User: The target is a Roadblock/LC7 domain-containing protein from Nitrosopumilus sp.: MSEEEHYKLSENIMNLDSGIRFVTIIGNQGQMLYRGKRENIENYLDLYDQKLSAEHVLKSWKIRKEFEDAIGKTKFVMAQYEKIRRYTIPIDENRLLYITTEPNLSNNSFIQNIRDLIETFKKTP

The starting minibinder has 65 residues: MKITEEDFEIAKKIFIALLLAGDIKAAYELMNALDDAGNYDEVLILFQILDAFKQYLKRTGRKRQ

Where does it sit?

Expert: Its second and third helices cover a patch around target Met32, Tyr34 and Leu47, bordered by the charged Arg35, Lys51 and Glu55. Every structure and binding effect described here is computed, not measured.

User: Take the best design so far as the baseline, and assume N32L and F47L are introduced. Is binding predicted to drop?

Expert: Yes, it's predicted to drop sharply. In the baseline, binder Asn32 hydrogen-bonds to the backbone of target Leu47, while binder Phe47 lies against target Met32, Arg35, Leu47 and Lys51. Leucine offers neither that bond nor a broad ring, which may be why the variant has no reliable placement.

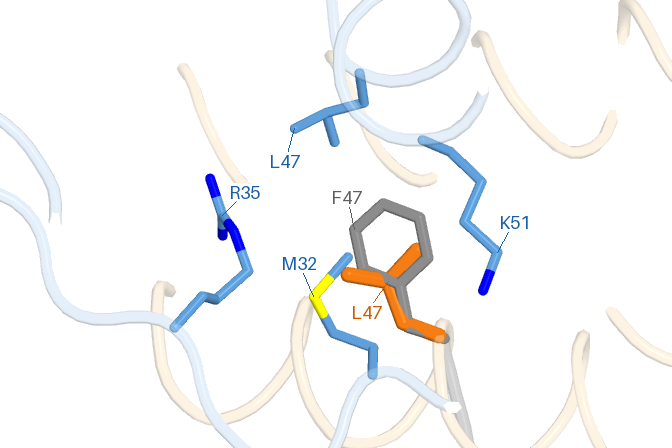
F47L overlaid on the baseline pose, with the old side chain gray, the new one orange, and target Met32, Arg35, Leu47 and Lys51 blue. Dashes in these pictures mark polar contacts in a single prediction; the text goes by what most predictions agree on, which may be fewer bonds.

User: Do M31A and F47Y improve affinity?

Expert: No, predicted affinity drops, and the pose is uncertain. Binder Met31, in helix 2, only grazes target Leu47. Shortening it could loosen the binder's fold, or tyrosine's hydroxyl could fit poorly where binder Phe47 packs.

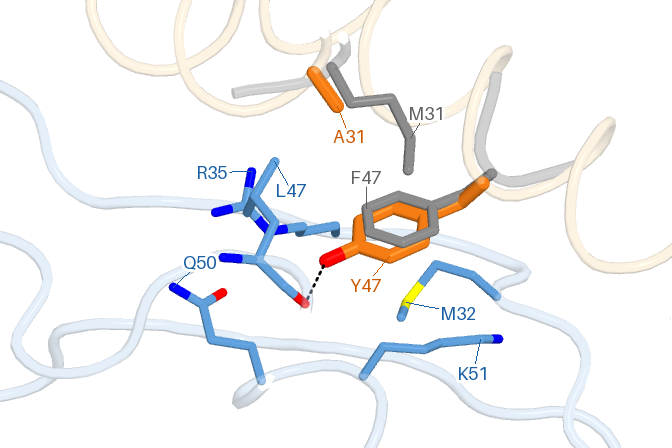
F47Y and M31A with target Met32, Arg35, Leu47, Gln50 and Lys51.

User: Will V43A and K58V let the binder engage more strongly?

Expert: No, less strongly in the prediction, with no dependable pose. From helix 3, binder Val43 only brushes target Arg35 and Leu47, and binder Lys58 target Gln29. Such light contacts don't explain the loss.

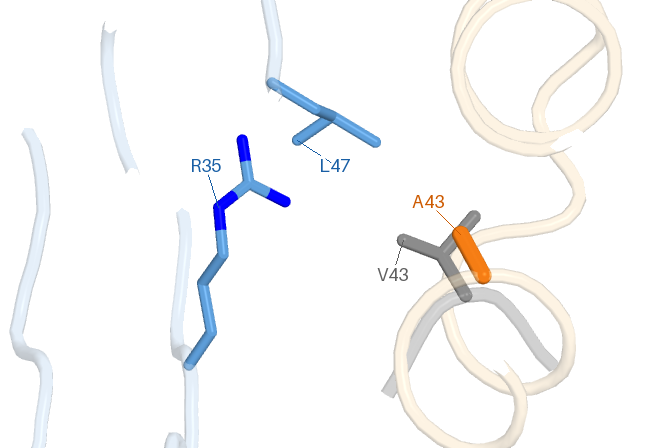
V43A beside target Arg35 and Leu47.

User: Should the variant with L44M and F47G bind worse than the baseline?

Expert: Yes, it's expected to bind far worse, and its placement is unresolved. Baseline Leu44 rests on target Met32 and Tyr34, one helical turn from binder Phe47. Glycine removes the ring and tends to destabilize helices, a plausible cause, though methionine's share is unknown.

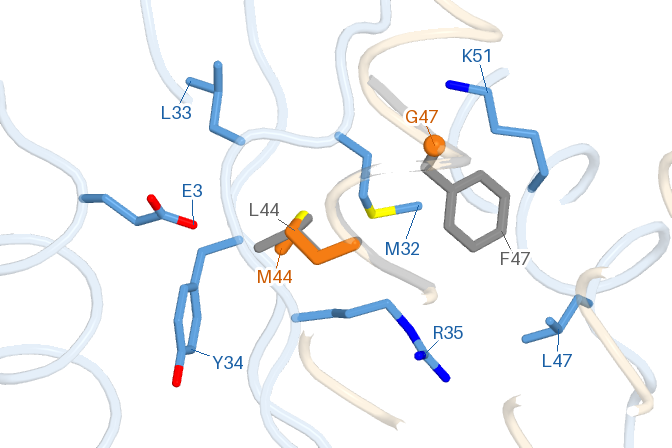
L44M and F47G overlaid on the baseline pose, near target Met32, Tyr34, Leu47 and Lys51.

User: Tell me whether M31F with L44H leaves binding better or worse.

Expert: Worse, as modelled, with no clear pose. A rigid ring may not fit where binder Met31 skims target Leu47, and histidine may poorly replace leucine's packing against target Met32 and Tyr34.

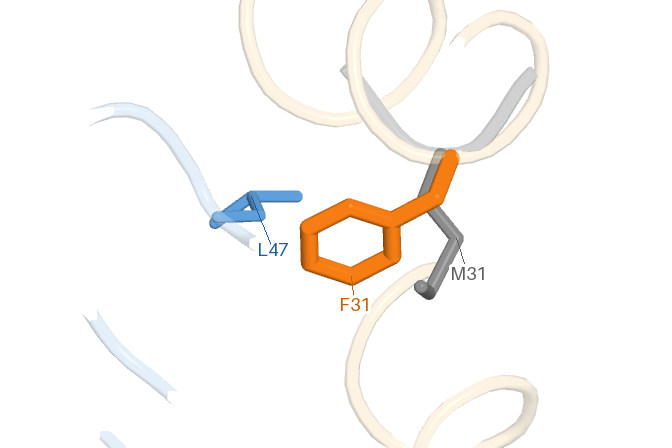
M31F overlaid on the baseline pose, beside target Leu47.

User: Assume Y40Q and R64P are introduced. Is binding predicted to drop?

Expert: No, it's predicted to rise, and both mutations enter the baseline. Binder Tyr40, in helix 3, hardly reaches target Arg35 and Lys37, whereas glutamine packs against that lysine and hydrogen-bonds to its backbone. Binder Asp35 also gains a salt bridge to target Lys37. Binder loop position 64 has no lasting contact either way, so glutamine is the likelier contributor, though it isn't isolated.

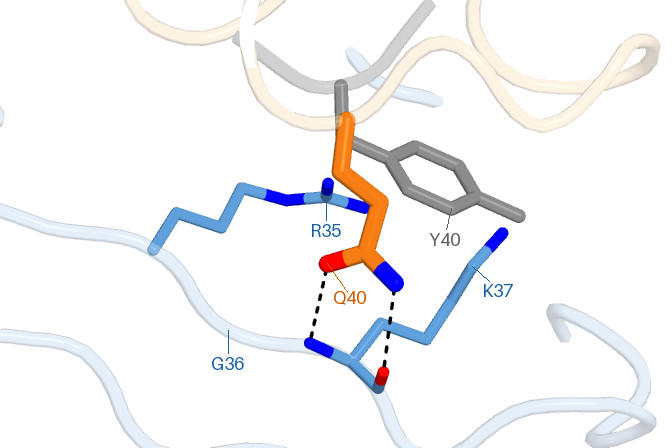
Y40Q with target Arg35, Gly36 and Lys37.

User: Do Q40L, L44N, K54L and Q55A together improve affinity?

Expert: No, predicted affinity drops steeply, leaving no trustworthy pose. Leucine cannot keep binder Gln40's hydrogen bond, and binder position 44 turns polar beside target Met32 and Tyr34. Baseline Lys54 and Gln55 only graze target Glu55 and Gln29, respectively. No single mutation can be blamed.

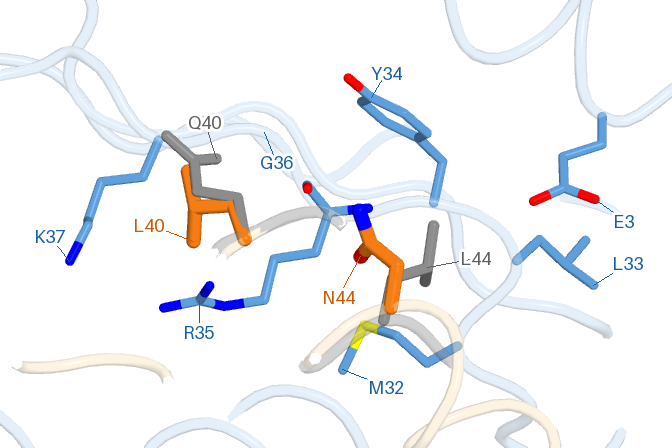
Q40L and L44N overlaid on the baseline pose, near target Met32, Tyr34, Arg35 and Lys37.

User: Will V43L, L44Y, Q48M and D51R make the binder engage more strongly?

Expert: No, it's modelled to engage less strongly, in a different pose. Baseline Asp51 bonds to the backbone of target Met32 and pairs with target Lys51; arginine instead lies against target Glu66, perhaps displaced by charge repulsion. Binder positions 44 and 48 lose their contacts around target Met32, and the new Leu43 just brushes target His56 and Ile63.

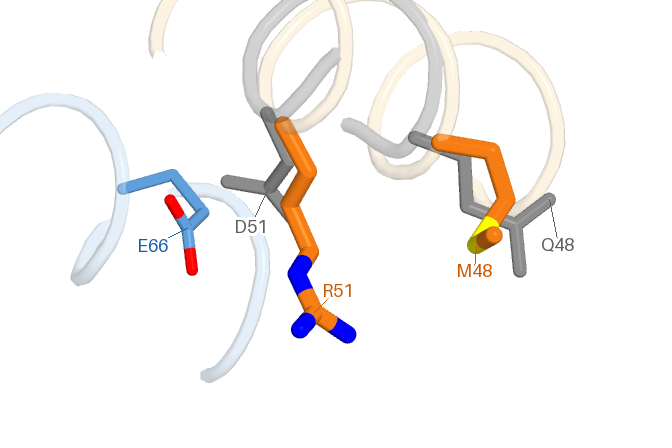
D51R and Q48M with target Glu66, the old binder overlaid on the new pose.

User: Should the D35N variant bind worse than the baseline?

Expert: Yes, it's predicted to bind worse. Binder Asp35, in helix 2, forms salt bridges with target Arg35 and Lys37 and a hydrogen bond with target Asn43. Asparagine keeps only the packing against target Leu47, although binder Phe47 gains contact with target Arg35. Since size barely changes, the negative charge probably matters.

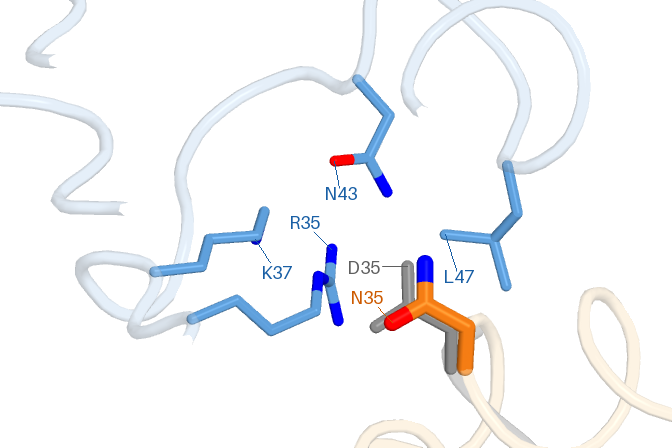
D35N among target Arg35, Lys37, Asn43 and Leu47.

User: Tell me whether N32S with L44G leaves binding better or worse.

Expert: Far worse, by prediction, with no settled placement. Serine may be too short to reach the backbone of target Leu47, and glycine leaves no side chain to cover target Met32 and Tyr34.

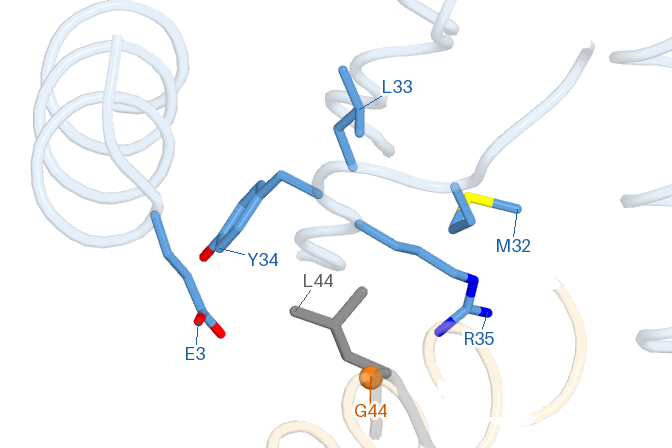
L44G overlaid on the baseline pose, near target Met32, Tyr34 and Arg35.

User: Assume N32I, D36E, L44I and D51N are introduced. Is binding predicted to drop?

Expert: Yes, a large drop is predicted, and the pose is unreliable. The mutations remove the amide that bonds to target Leu47 and the charge that pairs with target Lys51. Both isoleucines also branch near the backbone, which may strain helix packing. Binder Asp36 has only a faint contact with target Asn43 to lose.

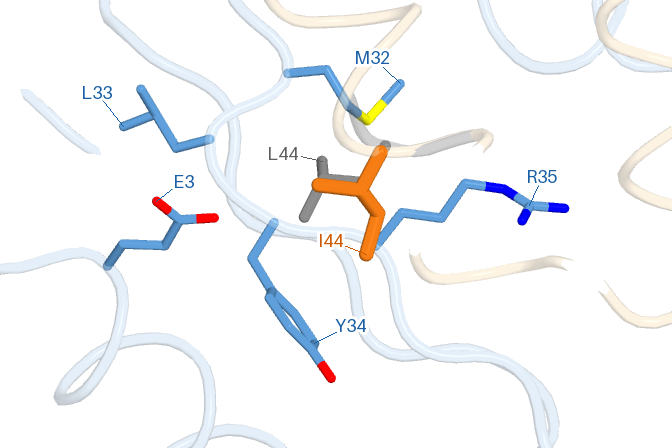
L44I overlaid on the baseline pose, near target Met32, Tyr34 and Arg35.

User: Does L44F improve affinity?

Expert: No, predicted affinity is about steady, so the baseline keeps leucine. Phenylalanine retains the packing against target Met32 and Tyr34 and adds target Leu33, while binder Phe47 picks up target Arg35. Extra hydrophobic bulk seems tolerated here but unrewarded.

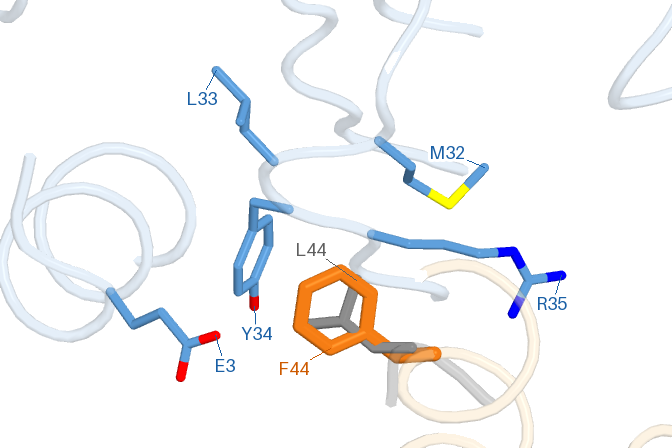
L44F with target Met32, Leu33, Tyr34 and Arg35.

User: Will L44N alone let the binder engage more strongly?

Expert: Yes, far more strongly in the prediction, and this becomes the baseline. Binder Asn44 gives up target Met32, packs against target Tyr34 and Arg35, and hydrogen-bonds to the latter's backbone. Binder Tyr28 also gains contact with target Lys51. The amide probably satisfies a backbone group on the strand that leucine cannot. The earlier loss in a variant containing L44N therefore likely reflects its accompanying mutations.

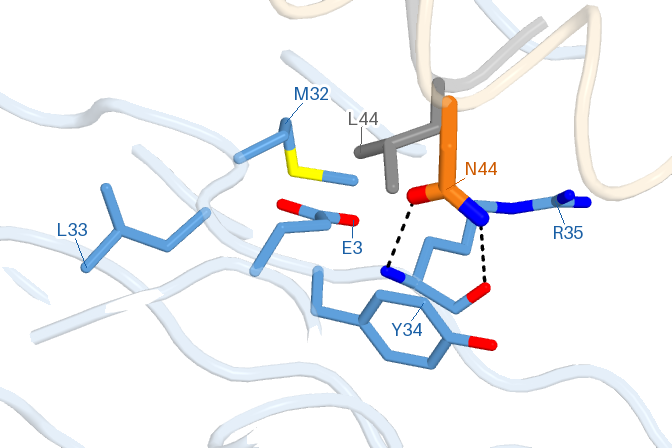
L44N with target Met32, Leu33, Tyr34 and Arg35.

User: Should the variant with Y28F, V43T, F47Y and D51Y bind worse than the baseline?

Expert: Yes, it's expected to bind much worse, with no convincing pose. Binder Tyr28, which rests on target Leu47, Tyr48 and Lys51, loses its hydroxyl, while nonpolar binder positions 43 and 47 each gain one. Binder Asp51's salt bridge goes too. Any of these could contribute.

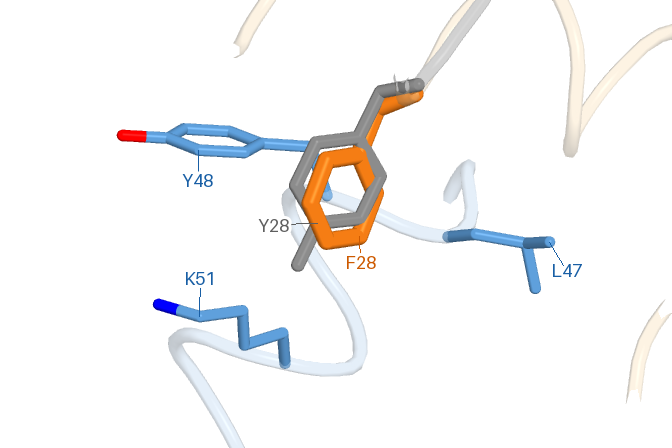
Y28F with target Leu47, Tyr48 and Lys51.

User: Tell me whether D41R, Q48R, T60I and K63L leave binding better or worse.

Expert: Better, as computed, and all four are carried forward. Binder Gln48's hydrogen bond to target Glu3 becomes a salt bridge with arginine. That charge pairing may explain the gain, but binder positions 41, 60 and 63, without persistent target contact before or after, could act indirectly.

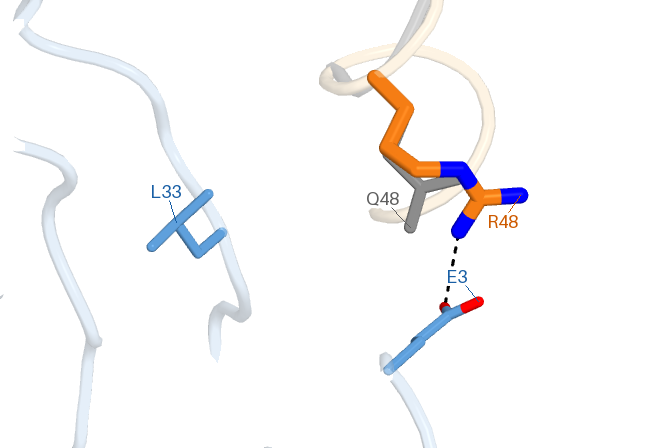
Q48R with target Glu3 and Leu33.

User: Assume N32D, Q40P, F47E and D51E are introduced. Is binding predicted to drop?

Expert: Yes, it's predicted to fall heavily, and the placement is uncertain. Proline removes the amide that bonds to target Lys37, and glutamate puts a charge where binder Phe47 meets target Met32 and Leu47. The changes at binder positions 32 and 51 may also disturb their bonds to the target's backbone.

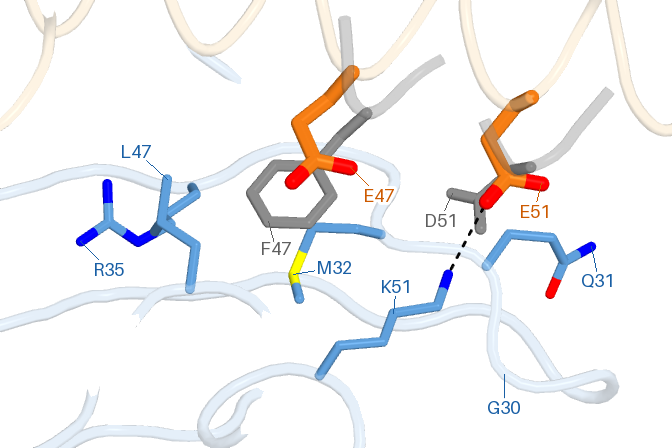
F47E and D51E with target Gln31, Met32, Arg35, Leu47 and Lys51.

User: Which design is best overall?

Expert: The one carrying Y40Q, D41R, L44N, Q48R, T60I, K63L and R64P has a confidently modelled interface and is predicted to bind far better than the start: MKITEEDFEIAKKIFIALLLAGDIKAAYELMNALDDAGNQREVNILFRILDAFKQYLKRIGRLPQ

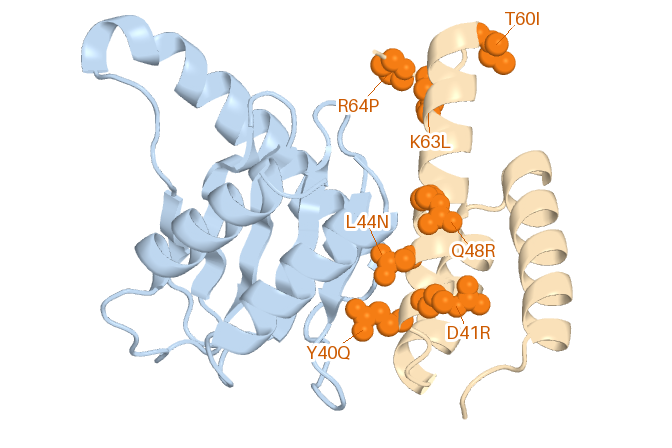
The final complex, with the target pale blue, the binder pale orange and side chains that differ from the start as orange spheres.

User: What does this target want from a binder?

Expert: The predictions favor polar side chains that reach the target's backbone: binder Asn44 to target Arg35, binder Gln40 to target Lys37, binder Asn32 to target Leu47, and binder Asp51 to target Met32. Alongside them, the rings of binder Tyr28 and Phe47 cover the surface around target Leu47 and Lys51.

They also favor complementary charges: binder Asp35 with target Arg35 and Lys37, binder Arg48 with target Glu3, binder Asp51 with target Lys51, and binder Lys54 with target Glu55, despite the like charge of target Lys51 nearby.

Only binder Asn44 and Asp35 are supported by single mutations; the rest is inferred from contacts and combined changes. On that evidence, avoid neutralizing the binder's acids at 35 and 51, replacing its Phe47, or trading its backbone-binding amides for hydrophobic side chains.